Student: How does a nanobody grip a surface crowded with arginines, whose long, flexible, charged side chains are well solvated already? The target is the protein component of ribonuclease P from Chloroflexota.

Target sequence: MHKKHRLRANADIERLRREGRSQAHPLLVILMLPNDREISRFGFAVGRRIGNAARRNQIKRRMREAVRHRLARQEVSSGWDVLLIARRPIAEASYQQVDEAIGLLLRRAKLVNEGLL

Starting nanobody: QVQLVESGGGLVQTGDSLRLSCAASGRTSGNFAMGWFRQAPGKERELVAAISKSGSNTYYADFAKGRFTISRDNAKNMLYLRMSSLKPEDTAVYYCAATPNTFTDIDPEEVIYWGQGTQVTVSS

Tutor: It has to repay the cost of displacing that water, here mostly through its CDR3 loop. All structures and outcomes we discuss are computed predictions, untested by experiment. Numbering runs sequentially along each chain, without an antibody scheme, and each trial is compared with the best design so far.

Student: The binder's P100 only grazes target V29 and R87. P100->L: keep or toss, binding-wise?

Tutor: Keep; predicted binding improves. Leucine brushes the same residues and target A24, although some contacts elsewhere disappear, including the salt bridge from binder D105 to target R88. The contacts don't explain the gain, but removing proline may relax the loop.

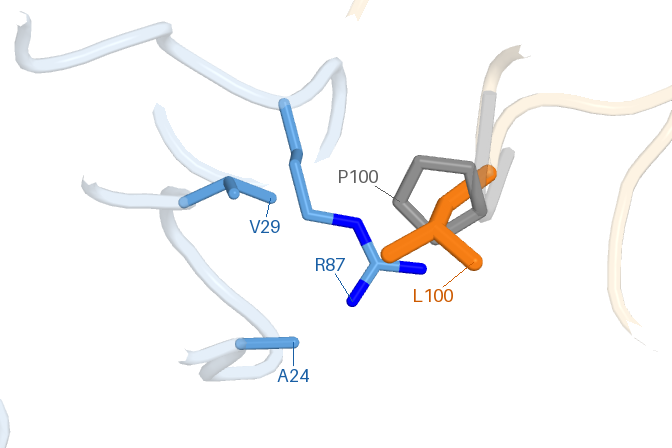
P100->L beside target A24, V29 and R87, with the old side chain gray, the new one orange and target residues blue. The close-ups each come from a single predicted structure, whose polar contacts are dashed; the discussion ignores those that don't recur across predictions.

Student: Binder N101 lightly touches target R88, and I112 rests on target V29 and L31. Does N101->Q + I112->V damage the interface?

Tutor: No, it is predicted to benefit binding, and both mutations carry forward. Q101 skims target A86, R87 and R88, while V112 keeps the hydrophobic contacts. Binder L100 now packs against V29, and F103 against R88. The loop may seat better, though neither mutation can take sole credit.

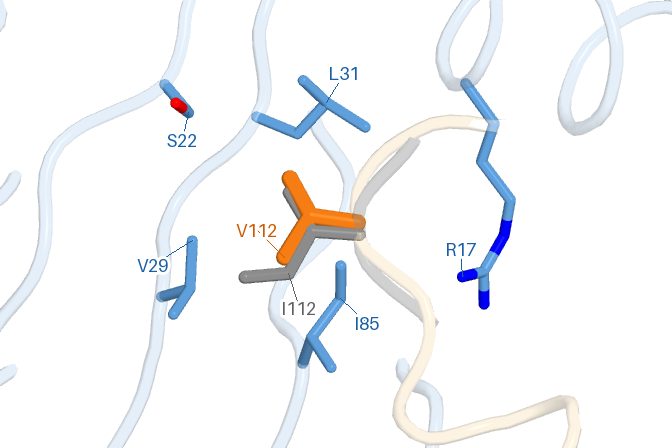
I112->V among target R17, S22, V29, L31 and I85.

Student: Binder F103 lies against target R88, and the backbone of V111 hydrogen-bonds to target R17. Is F103->Q + V111->I beneficial, detrimental or neutral?

Tutor: Neutral in the model, so neither is adopted. Both contacts persist. Glutamine can apparently lie along the arginine too, and a backbone bond needs no particular side chain, though opposing effects could be cancelling.

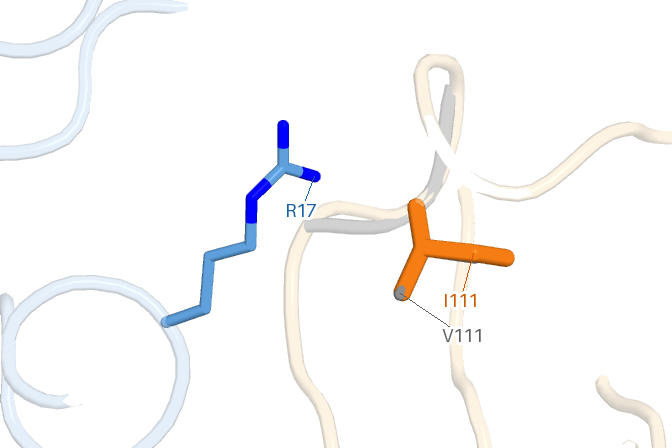
V111->I next to target R17.

Student: Binder D105 packs and forms a salt bridge with target R49, and its backbone bonds to R88. Keep or toss D105->W?

Tutor: Toss; predicted binding worsens sharply. Tryptophan still leans on R49, but the salt bridge and backbone bond vanish. A large neutral ring seems a poor substitute for a compact carboxylate between arginines.

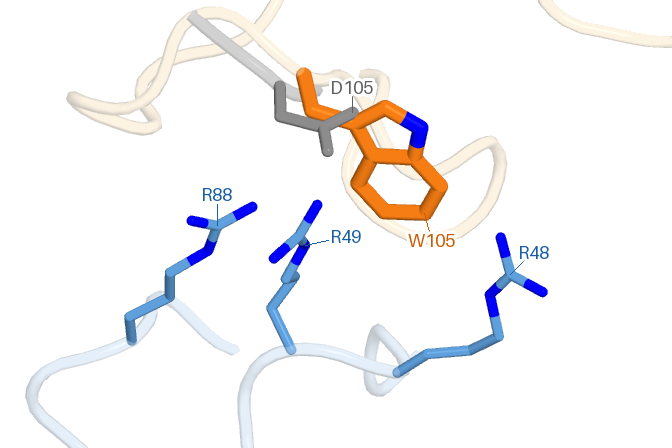
D105->W with target R48, R49 and R88.

Student: Binder E110 forms a salt bridge with target R88. Can you tell me whether E110->F harms the interface?

Tutor: Yes, binding likely suffers greatly. The variant has no reliably predicted placement, so its contacts are unknown. Lost charge pairing and added bulk are both plausible causes.

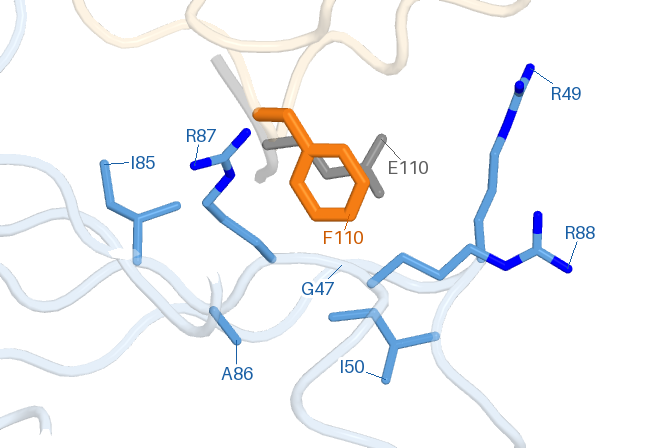
E110->F near target G47, R49, I85 and R88.

Student: Binder D107 sits against target G47, bonds to the backbone of R48 and pairs with its charge. V111 has its backbone bond to target R17. Which label fits D107->T + V111->L?

Tutor: Strongly detrimental, by prediction, with no trustworthy bound arrangement. Threonine cannot supply the negative charge and leucine changes the shape near R17, but their shares of the loss can't be separated.

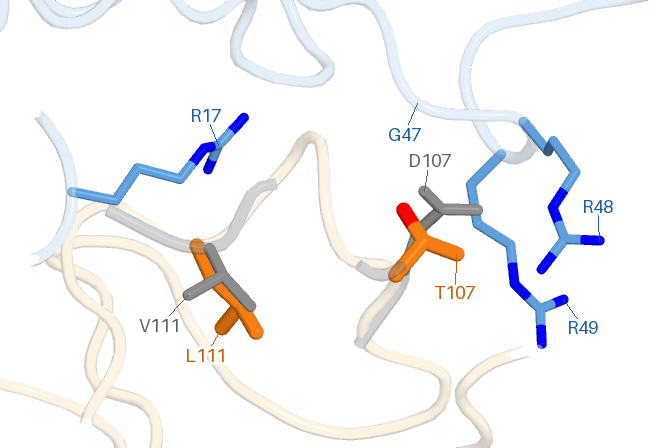
D107->T + V111->L, laid onto the earlier design's pose, with target R17, G47, R48 and R49.

Student: Binder F32, in CDR1, has no lasting target contact. Y113 packs against target L31 and hydrogen-bonds to S22 and the backbones of G20 and S22. Keep or toss F32->Y + Y113->G?

Tutor: Toss; modelled binding is much weaker. Y32 stays uninvolved, and G113 merely grazes target R17. Contacts shift elsewhere, with binder R45 gaining a salt bridge to target E14 and E109 leaving target V46 and G47. Losing the ring and hydroxyl at 113 is the likelier cause, though this pair can't prove it.

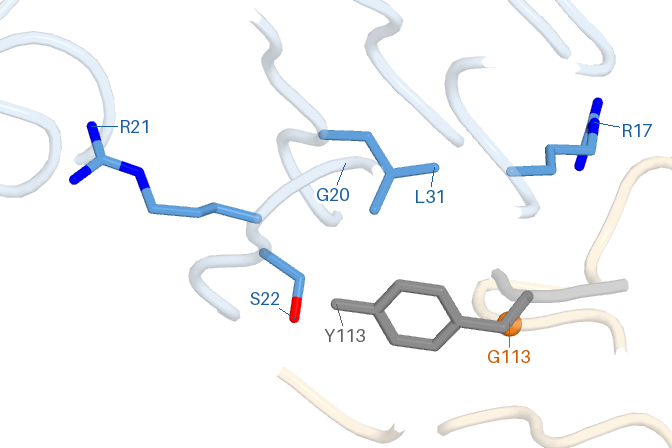
Y113->G with target R17, G20, R21, S22 and L31.

Student: Binder E109 lies along target A45, V46 and G47, and both it and V111 bond to target R17 through their backbones. Does E109->I + V111->W hurt?

Tutor: Yes, expected binding drops steeply. Both positions keep their contacts, yet binder D105 loses its links to target R49 and R88 apart from packing, and F103 leaves R88. Lost charge or extra bulk may disturb the loop at a distance.

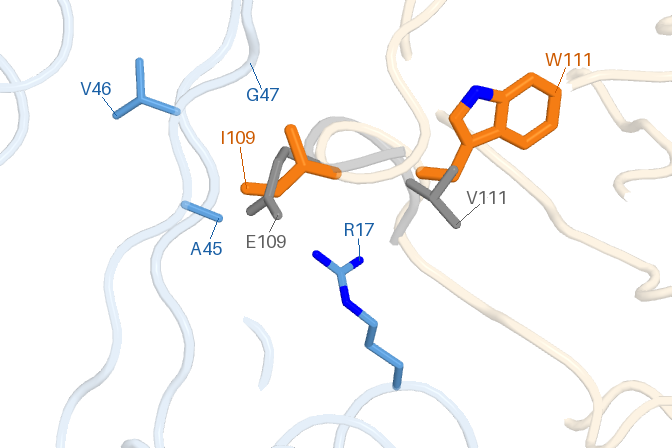
E109->I + V111->W with target R17, A45, V46 and G47.

Student: Binder Q101 skims target A86, R87 and R88, while T102 makes no consistent contact. How would you label Q101->S + T102->D?

Tutor: Beneficial in the prediction, and the pair joins the best design so far. S101 just reaches target R88, and D102 just reaches R87. Such faint contacts explain little. Added negative charge near the arginines may help, as may the smaller residue at 101.

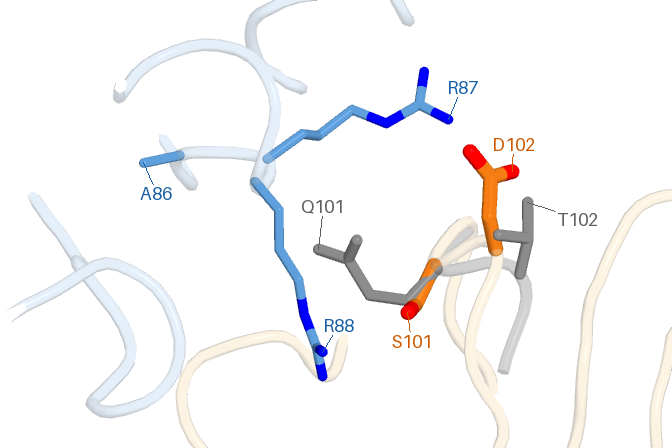
Q101->S + T102->D beside target A86, R87 and R88.

Student: Binder F103 still rests on target R88, and V111 still bonds to target R17. Keep or toss F103->W + V111->S?

Tutor: Toss; predicted binding falls a long way, and the model finds no convincing way to seat the binder. Tryptophan might crowd R88, or serine might support the loop less well than valine.

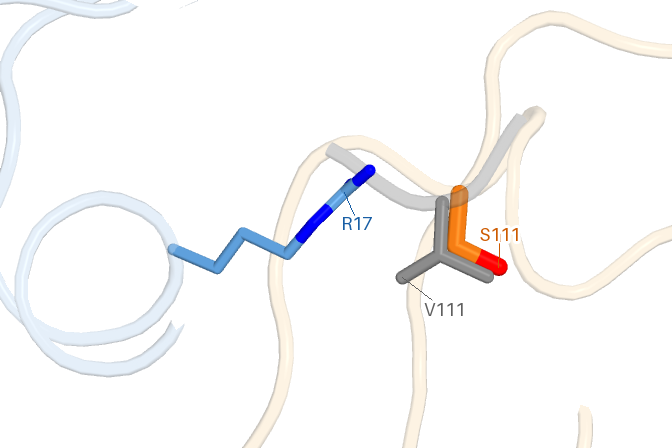
V111->S beside target R17.

Student: Binder D107 contacts target G47 and the R48 backbone, and P108 hardly touches target R17. Is D107->E + P108->L damaging?

Tutor: Yes, binding likely suffers. Glutamate reaches further, packing against G47, R48 and R49 and bonding to the backbones of both arginines, while L108 has no stable contact. The wider reach doesn't explain a loss. Perhaps the longer acid costs more to immobilize, or the proline was holding the loop's shape.

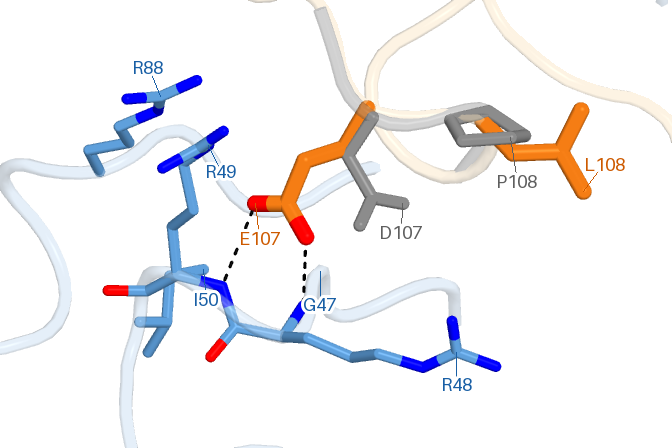
D107->E + P108->L with target G47, R48, R49, I50 and R88.

Student: Back to binder E110 and its salt bridge with target R88. Is E110->Q beneficial, detrimental or neutral?

Tutor: Heavily detrimental in the model. Glutamine lies against target G47 without the salt bridge, and binder F103 and the D105 backbone also let go of R88. Since glutamine is about glutamate's size, and phenylalanine also fares badly here, charge appears to be what matters.

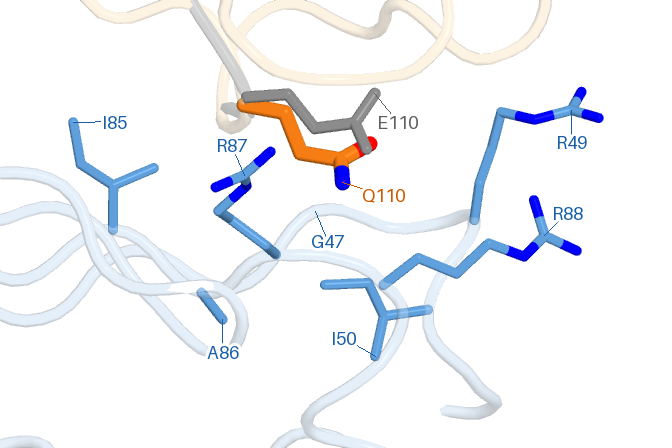
E110->Q near target G47, R49, R87 and R88.

Student: Binder V111 bonds through its backbone to target R17. Keep or toss V111->I on its own?

Tutor: Toss; computed binding worsens. The R17 bond survives, but binder Y113 loses its bond to the backbone of target S22, so the extra carbon may nudge this stretch. The earlier neutral result included F103->Q and had different residues at 101 and 102, which might account for the difference.

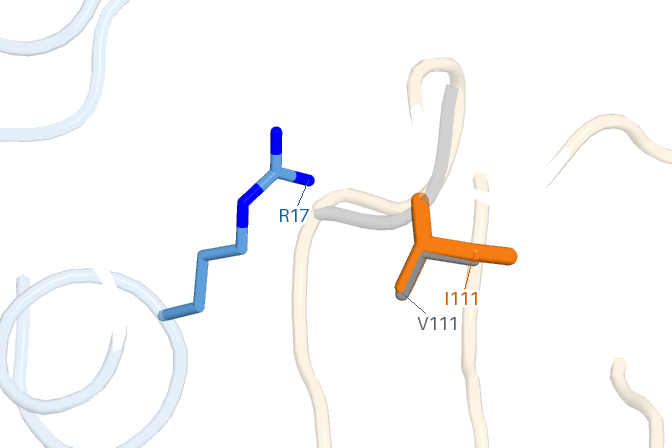
V111->I with target R17.

Student: Binder F32 has no regular contact with the target. Does F32->Y alone damage the interface?

Tutor: No, binding likely holds, and F32 stays. Tyrosine brushes target S22, while binder L100 loses its packing on target V29 and Y113 its bonds to the target backbone, at no evident net cost. This points to Y113->G as the main problem in the earlier pair.

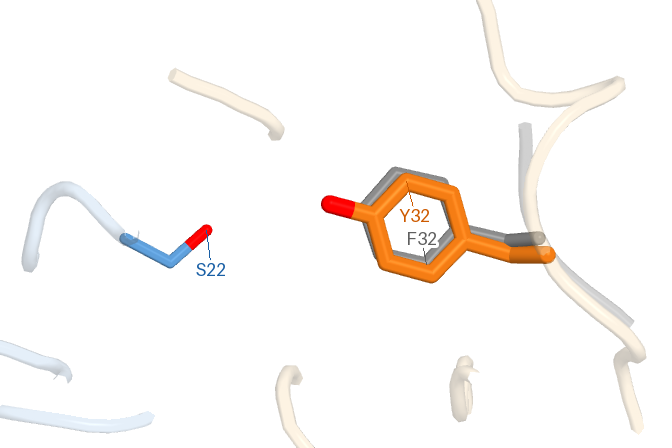
F32->Y near target S22.

Student: Binder D107 meets target G47 and the R48 backbone, and V112 sits on target V29 and L31. What label suits D107->E + V112->M?

Tutor: Severely detrimental, as modelled, and no dependable complex emerges. Both side chains grow longer, possibly where room is limited. Both trials with D107->E lose ground, but neither isolates it.

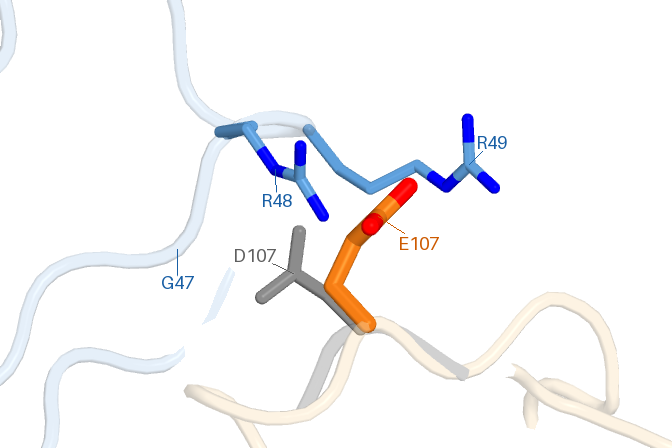
D107->E, laid onto the earlier design's pose, with target G47, R48 and R49.

Student: Binder Y113 covers target L31 and hydrogen-bonds with G20 and S22. Y113->D: keep or toss?

Tutor: Toss; predicted binding is far weaker. Aspartate makes no steady contact, and the binder adopts a different pose. Like glycine, it lacks the ring to cover L31 and the reach of tyrosine's hydroxyl, which suggests that an acid is no help at this uncharged patch.

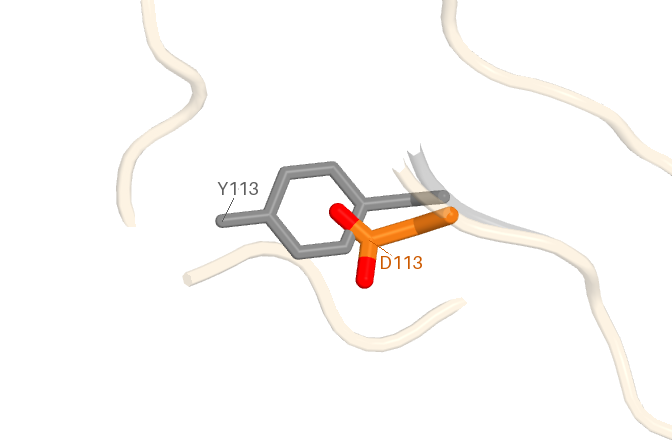
Y113->D, with the old binder laid onto the new pose and no target residue close enough to draw.

Student: Binder D105 now has salt bridges and backbone bonds to both target R49 and R88, and V112 contacts target V29 and L31. Would D105->E + V112->L harm the interface?

Tutor: Yes, a large loss is predicted. E105 keeps the R49 salt bridge and R88 backbone bond, but loses the R88 salt bridge and R49 backbone bond. L112 extends to target S22, and binder Y113 loses its bond to that residue's backbone. Either mutation could spoil a close fit despite preserving the chemistry.

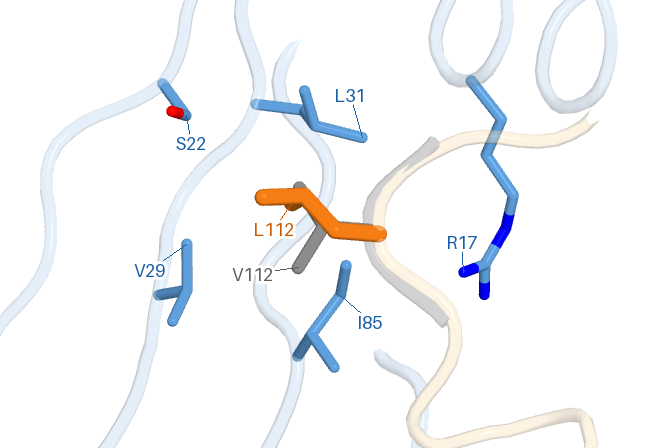
V112->L among target R17, S22, V29, L31 and I85.

Student: Which design comes out best overall?

Tutor: The one carrying P100->L + N101->S + T102->D + I112->V. It is predicted to bind far better than the start, with a confidently modelled interface.

Final sequence: QVQLVESGGGLVQTGDSLRLSCAASGRTSGNFAMGWFRQAPGKERELVAAISKSGSNTYYADFAKGRFTISRDNAKNMLYLRMSSLKPEDTAVYYCAATLSDFTDIDPEEVVYWGQGTQVTVSS

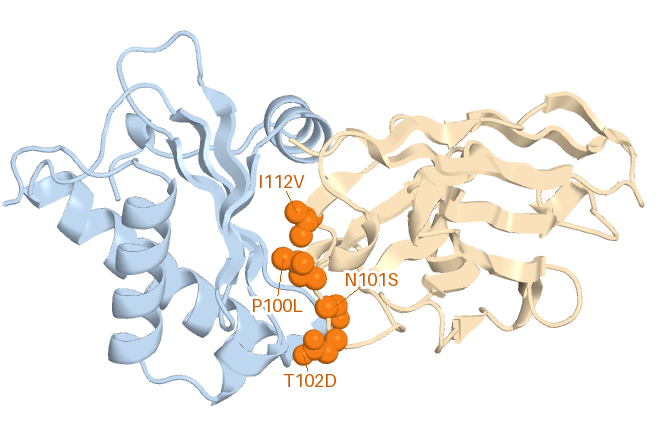
The whole final complex, with the target pale blue, the binder pale orange and side chains that differ from the start as orange spheres.

Student: So what does this target want from a binder?

Tutor: The predictions favor acids placed precisely against its arginines: binder E110 at target R88, D105 between R49 and R88 and, less certainly, D107 at the R48 backbone. On the strands they favor hydrophobic L100 and compact V112 against target V29, with V112 and Y113 covering L31 and the tyrosine bonding to G20 and S22. Target R17 is held by the backbones of binder V111 and W114, with valine preferred at 111. Binder F103 rests on R88, where glutamine may also serve, and serine and aspartate together suit 101 and 102.

The predictions argue against removing the charge at 105 or 110, or the ring at 113. Lengthening side chains at 105, 107, 111 or 112 also looks risky, though most of that evidence comes from paired mutations.